Client: I have a nanobody against a 4-fold beta flower domain-containing protein from Anaerovorax sp. IOR16. How does it sit?

Target: MTKLWTWSGKFFGYRDGDNLWTYTGNHIGKLKGDIVFDKTGMYIGEIKSEKRLIFHMSHINRTLSPFSPHPRRATISRYSDYPGYAMYAGYKDFDYKKYLE

Starting nanobody: QVQLVESGGGLVQTGDSLRLSCAASGRTFSTYAMGWFRQAPGKERELVAAINSNGRNTYYADFAKGRFTISRDNAKNMLYLRMSSLKPEDTAVYYCAALDPSTKSDDGTGFTYWGQGTQVTVSS

Modelled complex:
Amino acid sequence: MTKLWTWSGKFFGYRDGDNLWTYTGNHIGKLKGDIVFDKTGMYIGEIKSEKRLIFHMSHINRTLSPFSPHPRRATISRYSDYPGYAMYAGYKDFDYKKYLE
Amino acid sequence: QVQLVESGGGLVQTGDSLRLSCAASGRTFSTYAMGWFRQAPGKERELVAAINSNGRNTYYADFAKGRFTISRDNAKNMLYLRMSSLKPEDTAVYYCAALDPSTKSDDGTGFTYWGQGTQVTVSS
């Protein structure tokens, strides 16, 4: 399992194989390489710098086949936040609040 | 290439709603991801919302969430921004933009075609 933070440094959850999980145990994404898609197959972001989730505006048209989420897992401990990285042109932070209500 | 023309701006009161429209002309509107940007005087242009080519995927800036809705009608070559609960800080020129991934943009955003903008002014 690889723990993941947003570009701004908020702890989000982890990668387990080709699946993205919130630390609250929700299966919210499937990965193709480092590219993350939601259950409807729509691009929602990508992993950059190995452990950081980010949104690349020019990739919004990417798609994958839809999938059915796995059952919820047990919540894991919320890890400490990291410092944020400087933002690149053409990028936005991963929209983590949508998934961590 | 695509040409974009915004409309629907104007002067409104705090709390009002307003719908911006963007008419696209030229070929292949349905292949472009689209976005709304805004620029207030003395500030950098900022993303308001983006939408993918088929209209099923969207991204909203934090200030827009819950108040603004981006949509598109590919049959009519139209992009829309419905704005509700408007505030004075929403005062800006609003621009329609098209993302062509085959063409690099000068500003690095990936959006290469831009409208002339429509002014939205929200009075207190």
């Amino acid at each position: 399992m690889t723990k993941l933070w947003t570009w701004s440094g908020k702890f989000f959850g982890y990668r387990d194989g080709d699946n993205l999980w919130t630390y609250t145990g929700n299966h919210i994404g499937k990965l193709k390489g480092d590219i993350v898609f939601d259950k409807t197959g729509m691009y929602i972001g990508e992993i950059k710098s190995e452990k950081r989730l980010i949104f690349h505006m020019s990739h919004i048209n990417r798609t994958l086949s839809p999938f059915s989420p796995h059952p919820r897992r047990a919540t894991i401990s919320r890890y400490s936040d990291y410092p944020g990285y400087a933002m690149y042109a053409g990028y936005k932070d991963f929209d983590y609040k949508k998934y961590l209500e | 290439q695509v040409q974009l023309v915004e409309s629907g701006g104007g002067l409104v009161q705090t709390g009002d709603s307003l719908r911006l429209s963007c008419a696209a002309s030229g070929r292949t509107f349905s292949t472009y991801a689209m976005g709304w940007f805004r620029q207030a005087p003395g500030k950098e242009r900022e993303l308001v919302a983006a939408i993918n080519s088929n209209g099923r995927n969207t991204y909203y800036a934090d200030f827009a969430k819950g108040r603004f809705t981006i949509s598109r009608d590919n049959a009519k070559n139209m992009l829309y921004l419905r704005m509700s609960s408007l505030k004075p800080e929403d005062t800006a020129v609003y621009y329609c933009a098209a993302l062509d991934p085959s063409t690099k943009s000068d500003d690095g955003t990936g959006f290469t075609y831009w409208g002339q903008g429509t002014q939205v002014t929200v009075s207190s």

Consultant: All structures and binding effects here come from prediction, with no laboratory measurement behind them. Numbering is sequential along each chain, not an antibody scheme.

In CDR2, Asn52 lies against target Ile60 and Asn61, and Ser53 hydrogen-bonds to Asn61. Binder Asn57 touches target Met42 and bonds to Tyr43's backbone, while Tyr59 rests on target Phe55 and Lys92 and bonds to Asp93's backbone.

In CDR3, Thr109 and Phe111 cover target Met57, Leu99 meets target Ser58, and Gly108 pairs its backbone with target Gly90. Framework Leu47 touches target Met57 and Lys92, and Lys65 forms a salt bridge with target Asp95. This is our first reference.

Client: What do S53R and T112N do to the nanobody?

Consultant: Predicted binding is essentially unchanged, so the reference stays. Arg53 keeps the backbone bond to target Asn61 and trades serine's other hydrogen bond for packing. Binder position 112 has no lasting target contact either way.

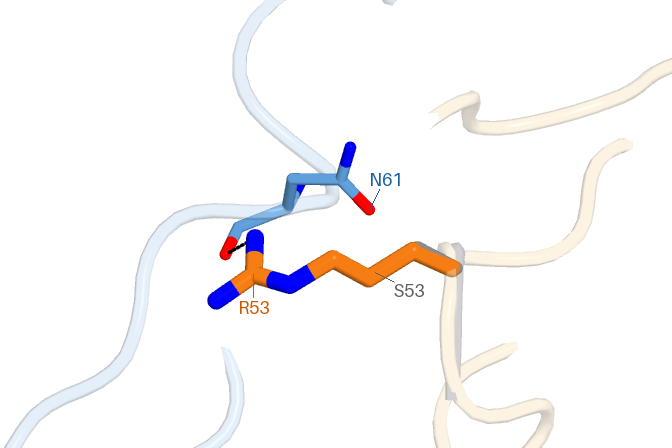
S53R beside target Asn61, with the old side chain gray, the new one orange and target residues blue. Throughout, dashed lines are the polar contacts of just the one model drawn; the text follows the consensus of the predictions, so the two can differ.

Client: And A33Y with N57I?

Consultant: That is a large predicted loss, with no reliable placement on the target. Binder Ala33, in CDR1, only grazes target Ile60 and Asn61, so tyrosine may not fit. Isoleucine also lacks Asn57's hydrogen-bonding amide.

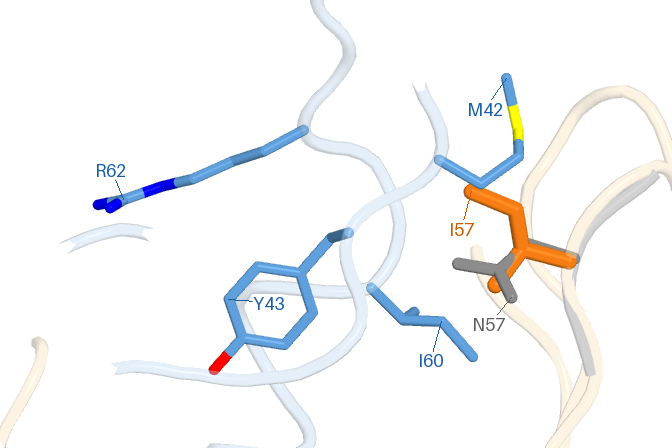
N57I laid onto the reference pose, near target Met42, Tyr43 and Ile60.

Client: N57R and T109G?

Consultant: Far inferior by the score, and the pose is uncertain. Arginine brings a long, charged chain beside target Met42, while glycine removes the side chain that touched target Met57. Either could be responsible.

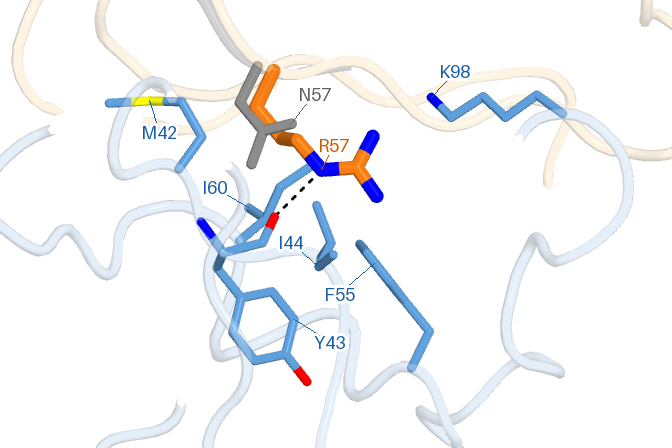
N57R with target Met42, Tyr43, Ile44 and Phe55.

Client: How about A33T with R56K?

Consultant: Predicted binding is much weaker. Thr33 now presses on target Ile60, and Lys56 skims target Met42 as arginine did. Binder Leu99 replaces Thr109 against target Met57, and binder Asp62 pairs with target Lys97 but nears the like-charged Asp95. That repulsion may contribute, though the contacts give no clear cause.

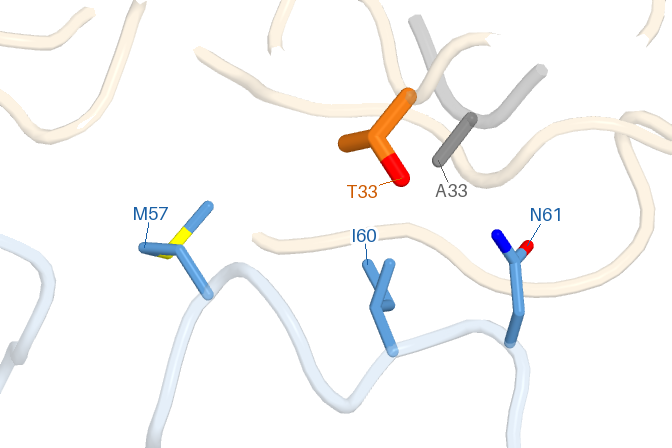
A33T with target Met57, Ile60 and Asn61.

Client: I51F and Y59H?

Consultant: They bring a large predicted loss and no dependable pose. Histidine is shorter than Tyr59 and probably cannot reach target Asp93's backbone. Phenylalanine adds bulk where binder Ile51 only brushed target Ile60.

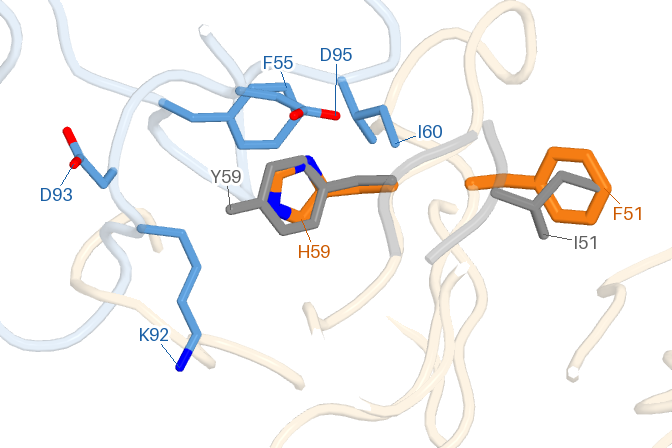
Y59H and I51F laid onto the reference pose, near target Phe55, Ile60, Lys92 and Asp93.

Client: What about Y59L with D107W?

Consultant: This design is far inferior by the score. Leu59 still meets target Phe55 and Lys92 and adds Met57, but loses the bond to Asp93, suggesting packing alone is insufficient here. Trp107 finds no stable partner, where aspartate grazed target Ala89.

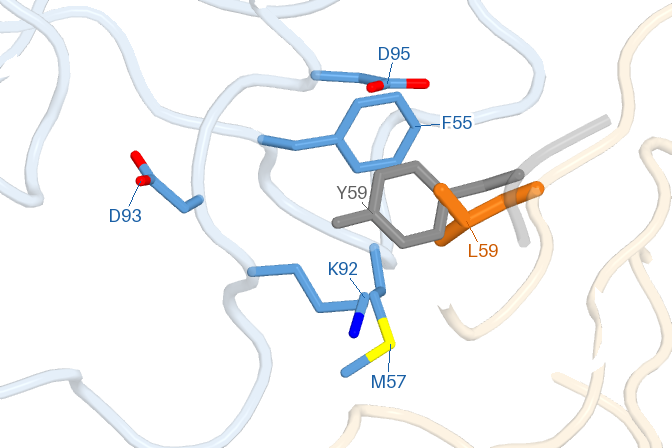
Y59L with target Phe55, Met57, Lys92 and Asp93.

Client: S53T and F111L?

Consultant: Predicted binding is much weaker. Thr53 keeps the backbone bond to target Asn61, with packing replacing the other bond. Leu111 loses phenylalanine's contact with target Met57, and binder Leu99 and Thr109 lose their packing too. The aromatic ring may help seat CDR3.

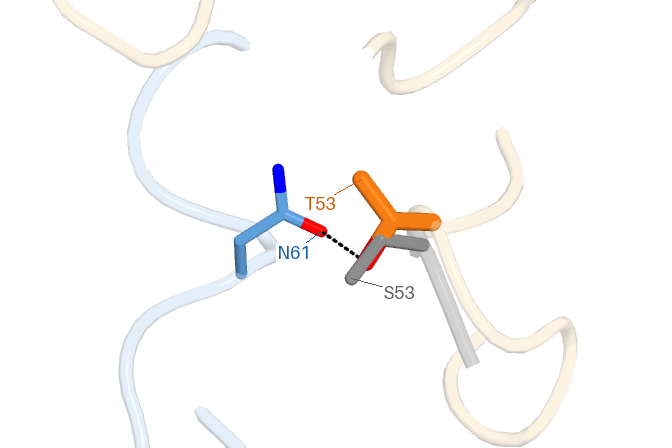
S53T beside target Asn61.

Client: A33S with A50P?

Consultant: A predicted loss, though a more moderate one. Ser33 gains a hydrogen bond to target Asn61, and Pro50 packs against target Ile60, which alanine hardly reached. Those gains don't explain the result; proline might strain the nanobody's backbone.

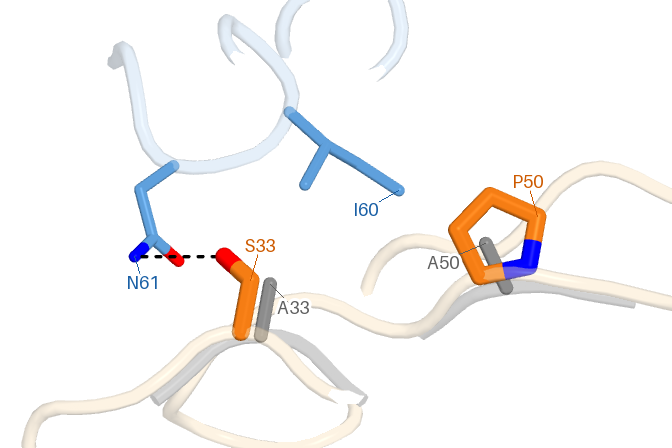
A33S and A50P with target Ile60 and Asn61.

Client: What if Y59H comes with L99G?

Consultant: The pair is far inferior by the score, without a trustworthy pose. It removes both the tyrosine bonded to target Asp93 and the leucine against target Ser58, plausibly loosening two loops at once.

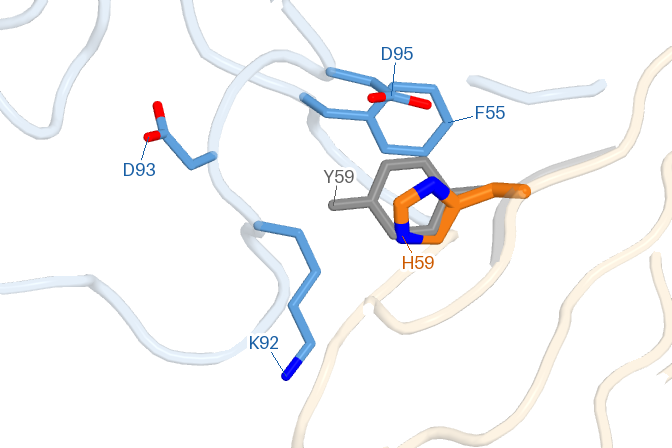
Y59H laid onto the reference pose, near target Phe55, Lys92 and Asp93.

Client: N57W and T109H?

Consultant: Another large predicted loss, with the placement unresolved. Both put rings where smaller side chains met target Met42 and Met57, so crowding is possible at either site.

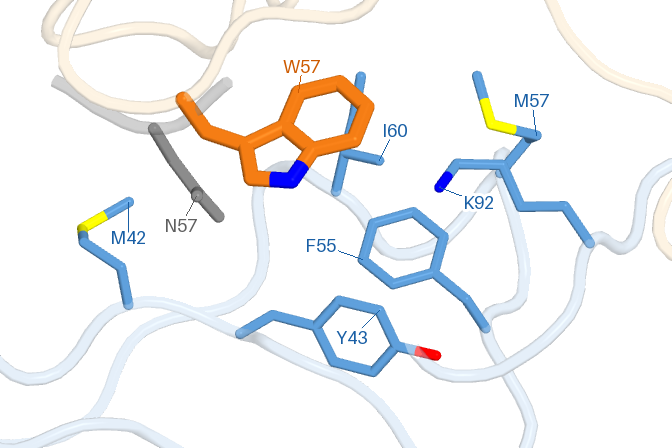
N57W with target Met42, Tyr43, Phe55 and Ile60.

Client: N57F with F111H?

Consultant: Predicted binding is far weaker, again without a convincing pose. Phe57 cannot supply a side-chain bond to target Tyr43, and His111 offers a more polar partner to target Met57. Their effects can't be separated.

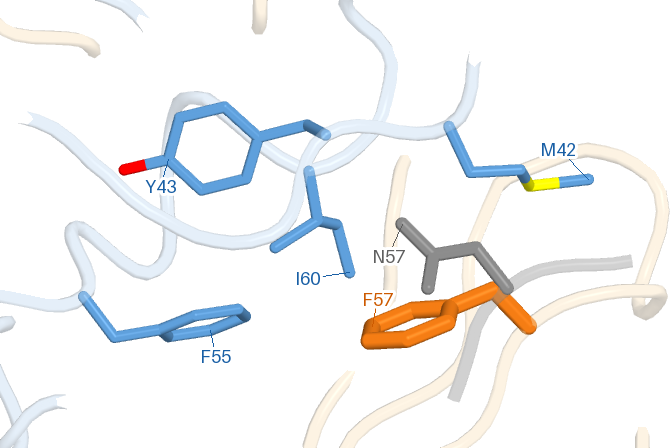
N57F with target Met42, Tyr43, Phe55 and Ile60.

Client: Y59H and G108S?

Consultant: Much inferior by the score. His59 retains target Phe55 but loses Lys92 and Asp93, whereas Ser108 preserves the backbone pairing with target Gly90. Binder Arg56 gains target Met42, and Thr109 slips off target Met57. Losing tyrosine is the likelier cause.

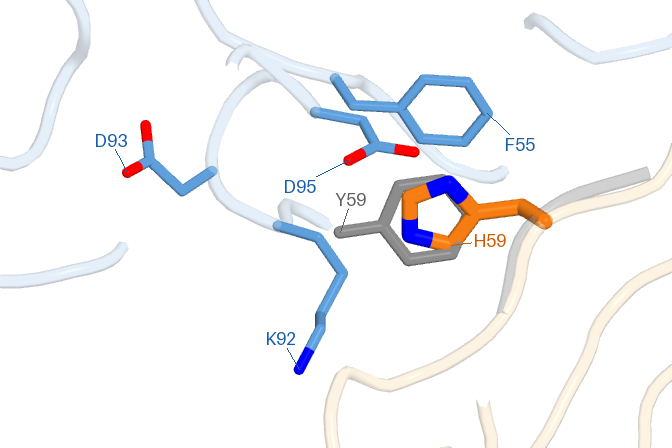
Y59H with target Phe55, Lys92, Asp93 and Asp95.

Client: S53P with Y59R?

Consultant: The predicted loss is large, and no credible pose emerges. Proline has neither the backbone NH nor the hydroxyl that Ser53 could offer target Asn61. Arginine replaces the aromatic ring with positive charge near target Lys92.

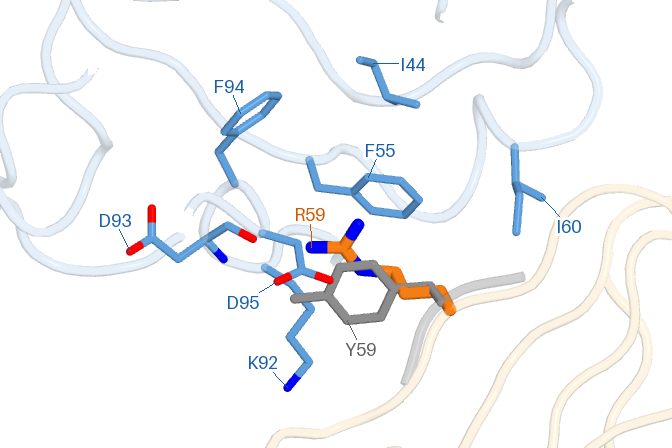
Y59R laid onto the reference pose, near target Phe55, Lys92, Asp93 and Asp95.

Client: S53L and T58M?

Consultant: This design is superior by the score and becomes the reference. Leu53 keeps the backbone bond to target Asn61 and packs against it in place of serine's other bond. Binder position 58 makes no steady contact before or after, and Thr109 eases off target Met57. Arginine and threonine at 53 made similar contacts without a gain, so the contacts don't settle which mutation helps.

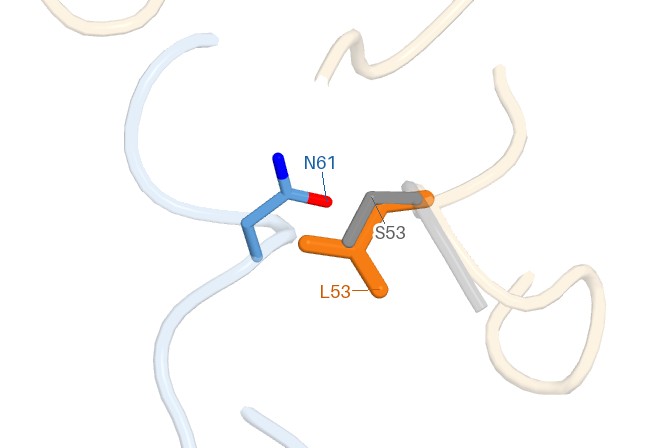
S53L beside target Asn61.

Client: On that reference, T31I with Y59V?

Consultant: Predicted binding is much weaker. Ile31 only grazes target Asn61, as threonine did. Val59 touches target Phe55 and Lys92 but cannot make tyrosine's bond to Asp93. Binder Arg56 gains target Met42, but Leu47 loses target Lys92, and binder Lys65 approaches that same lysine, probably unfavorably.

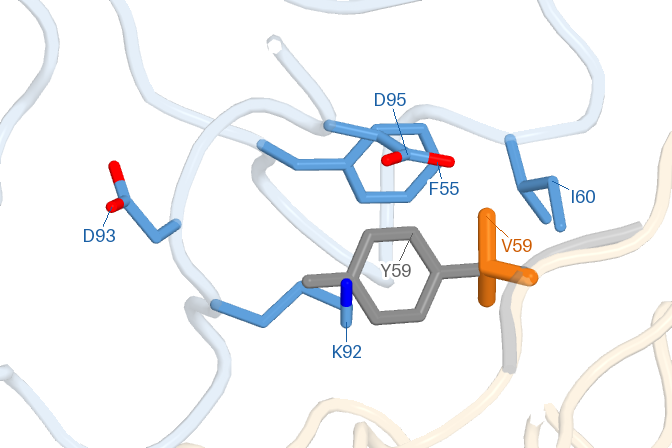
Y59V with target Phe55, Lys92, Asp93 and Asp95.

Client: A50N and N57T?

Consultant: A large predicted loss, leaving the pose in doubt. In this reference, binder Asn57 touches target Met42 and Ile60 and bonds to the backbones of Tyr43 and Ile60. Threonine may be too short for that, while Asn50 puts a polar group near the hydrophobic Ile60.

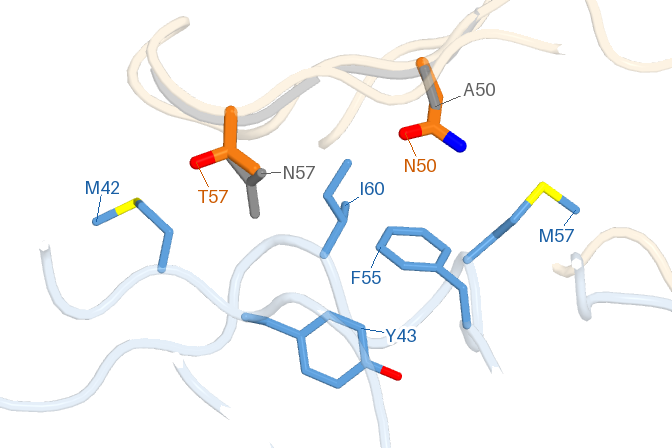
N57T and A50N laid onto the reference pose, near target Met42, Tyr43 and Ile60.

Client: N57Y with T109S?

Consultant: Predicted binding is stronger, and this becomes the reference. Tyr57 gives up asparagine's hydrogen bonds but spreads across target Met42, Ile44, Phe55 and Ile60. Ser109 skims target Met57 and Gly90 much as threonine did, and also Ser58. Binder Arg56 gains target Met42 and Tyr59 gains target Asp95, while Asn52 loses target Asn61.

Covering that hydrophobic patch is a plausible cause. However, phenylalanine and tryptophan at 57 fared poorly alongside other mutations, so a ring is no guarantee.

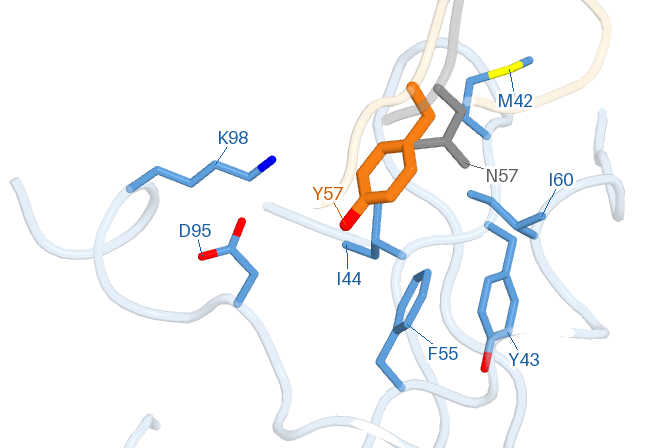
N57Y with target Met42, Ile44, Phe55 and Ile60.

Client: From there, Y57I and F111R?

Consultant: Far inferior by the score, with no reliable placement. Isoleucine probably covers less of the patch than Tyr57, and arginine sets a charge where Phe111 lay against target Met57.

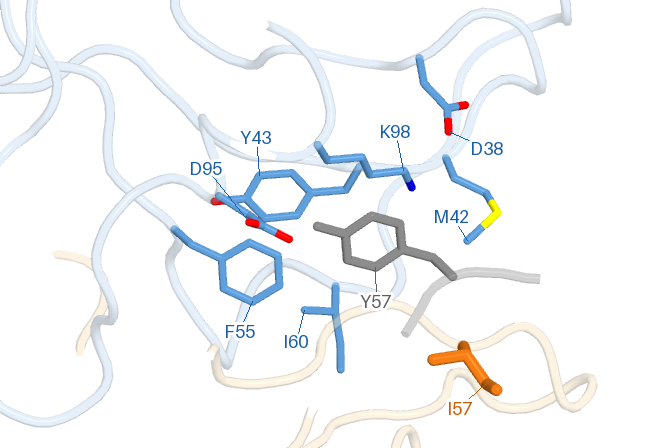
Y57I with target Met42, Tyr43, Phe55 and Ile60.

Client: I51L with Y59K?

Consultant: Predicted binding is much weaker, and the pose is uncertain. Binder Ile51 hardly meets target Ile60, so I suspect Lys59 more. It removes the ring lying across target Phe55, Lys92 and Asp95, along with the hydroxyl suited to Asp93's backbone.

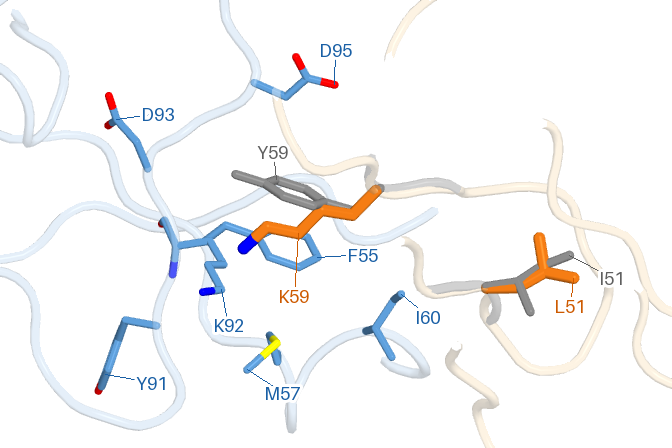
Y59K and I51L laid onto the reference pose, near target Phe55, Ile60, Lys92 and Asp93.

Client: Which design comes out best overall?

Consultant: The one carrying S53L, T58M, N57Y and T109S. It is superior to the start by the score, and its interface is confidently predicted.

Final nanobody: QVQLVESGGGLVQTGDSLRLSCAASGRTFSTYAMGWFRQAPGKERELVAAINLNGRYMYYADFAKGRFTISRDNAKNMLYLRMSSLKPEDTAVYYCAALDPSTKSDDGSGFTYWGQGTQVTVSS

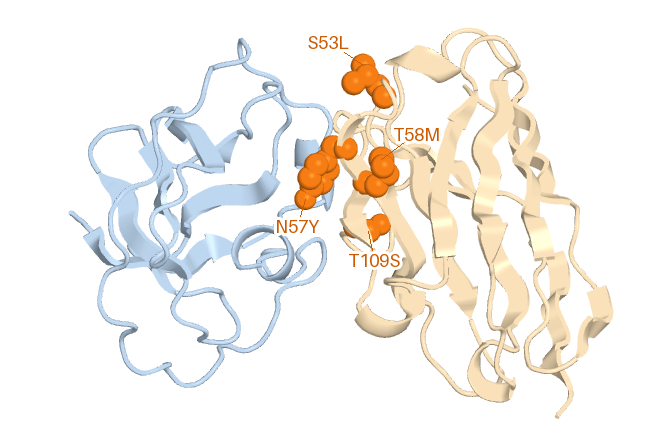
The whole final complex, with the target pale blue, the binder pale orange and the mutated side chains as orange spheres.

Client: So what does this target want from a binder?

Consultant: The predictions favor tyrosine at binder 57, over target Met42, Ile44, Phe55 and Ile60, and tyrosine at 59, combining packing with a bond to target Asp93's backbone. They favor Phe111 against target Met57, and a residue at 53, such as leucine, that keeps the backbone bond to target Asn61. Binder Leu47, Asn52, Arg56 and Leu99 add packing, and Lys65 supplies positive charge opposite target Asp95.

Avoid replacing binder Tyr59 or Phe111, or enlarging Ala33 or Ala50: every such design shows a predicted loss, even when it adds contacts. Because the mutations come in pairs, these preferences remain inferences.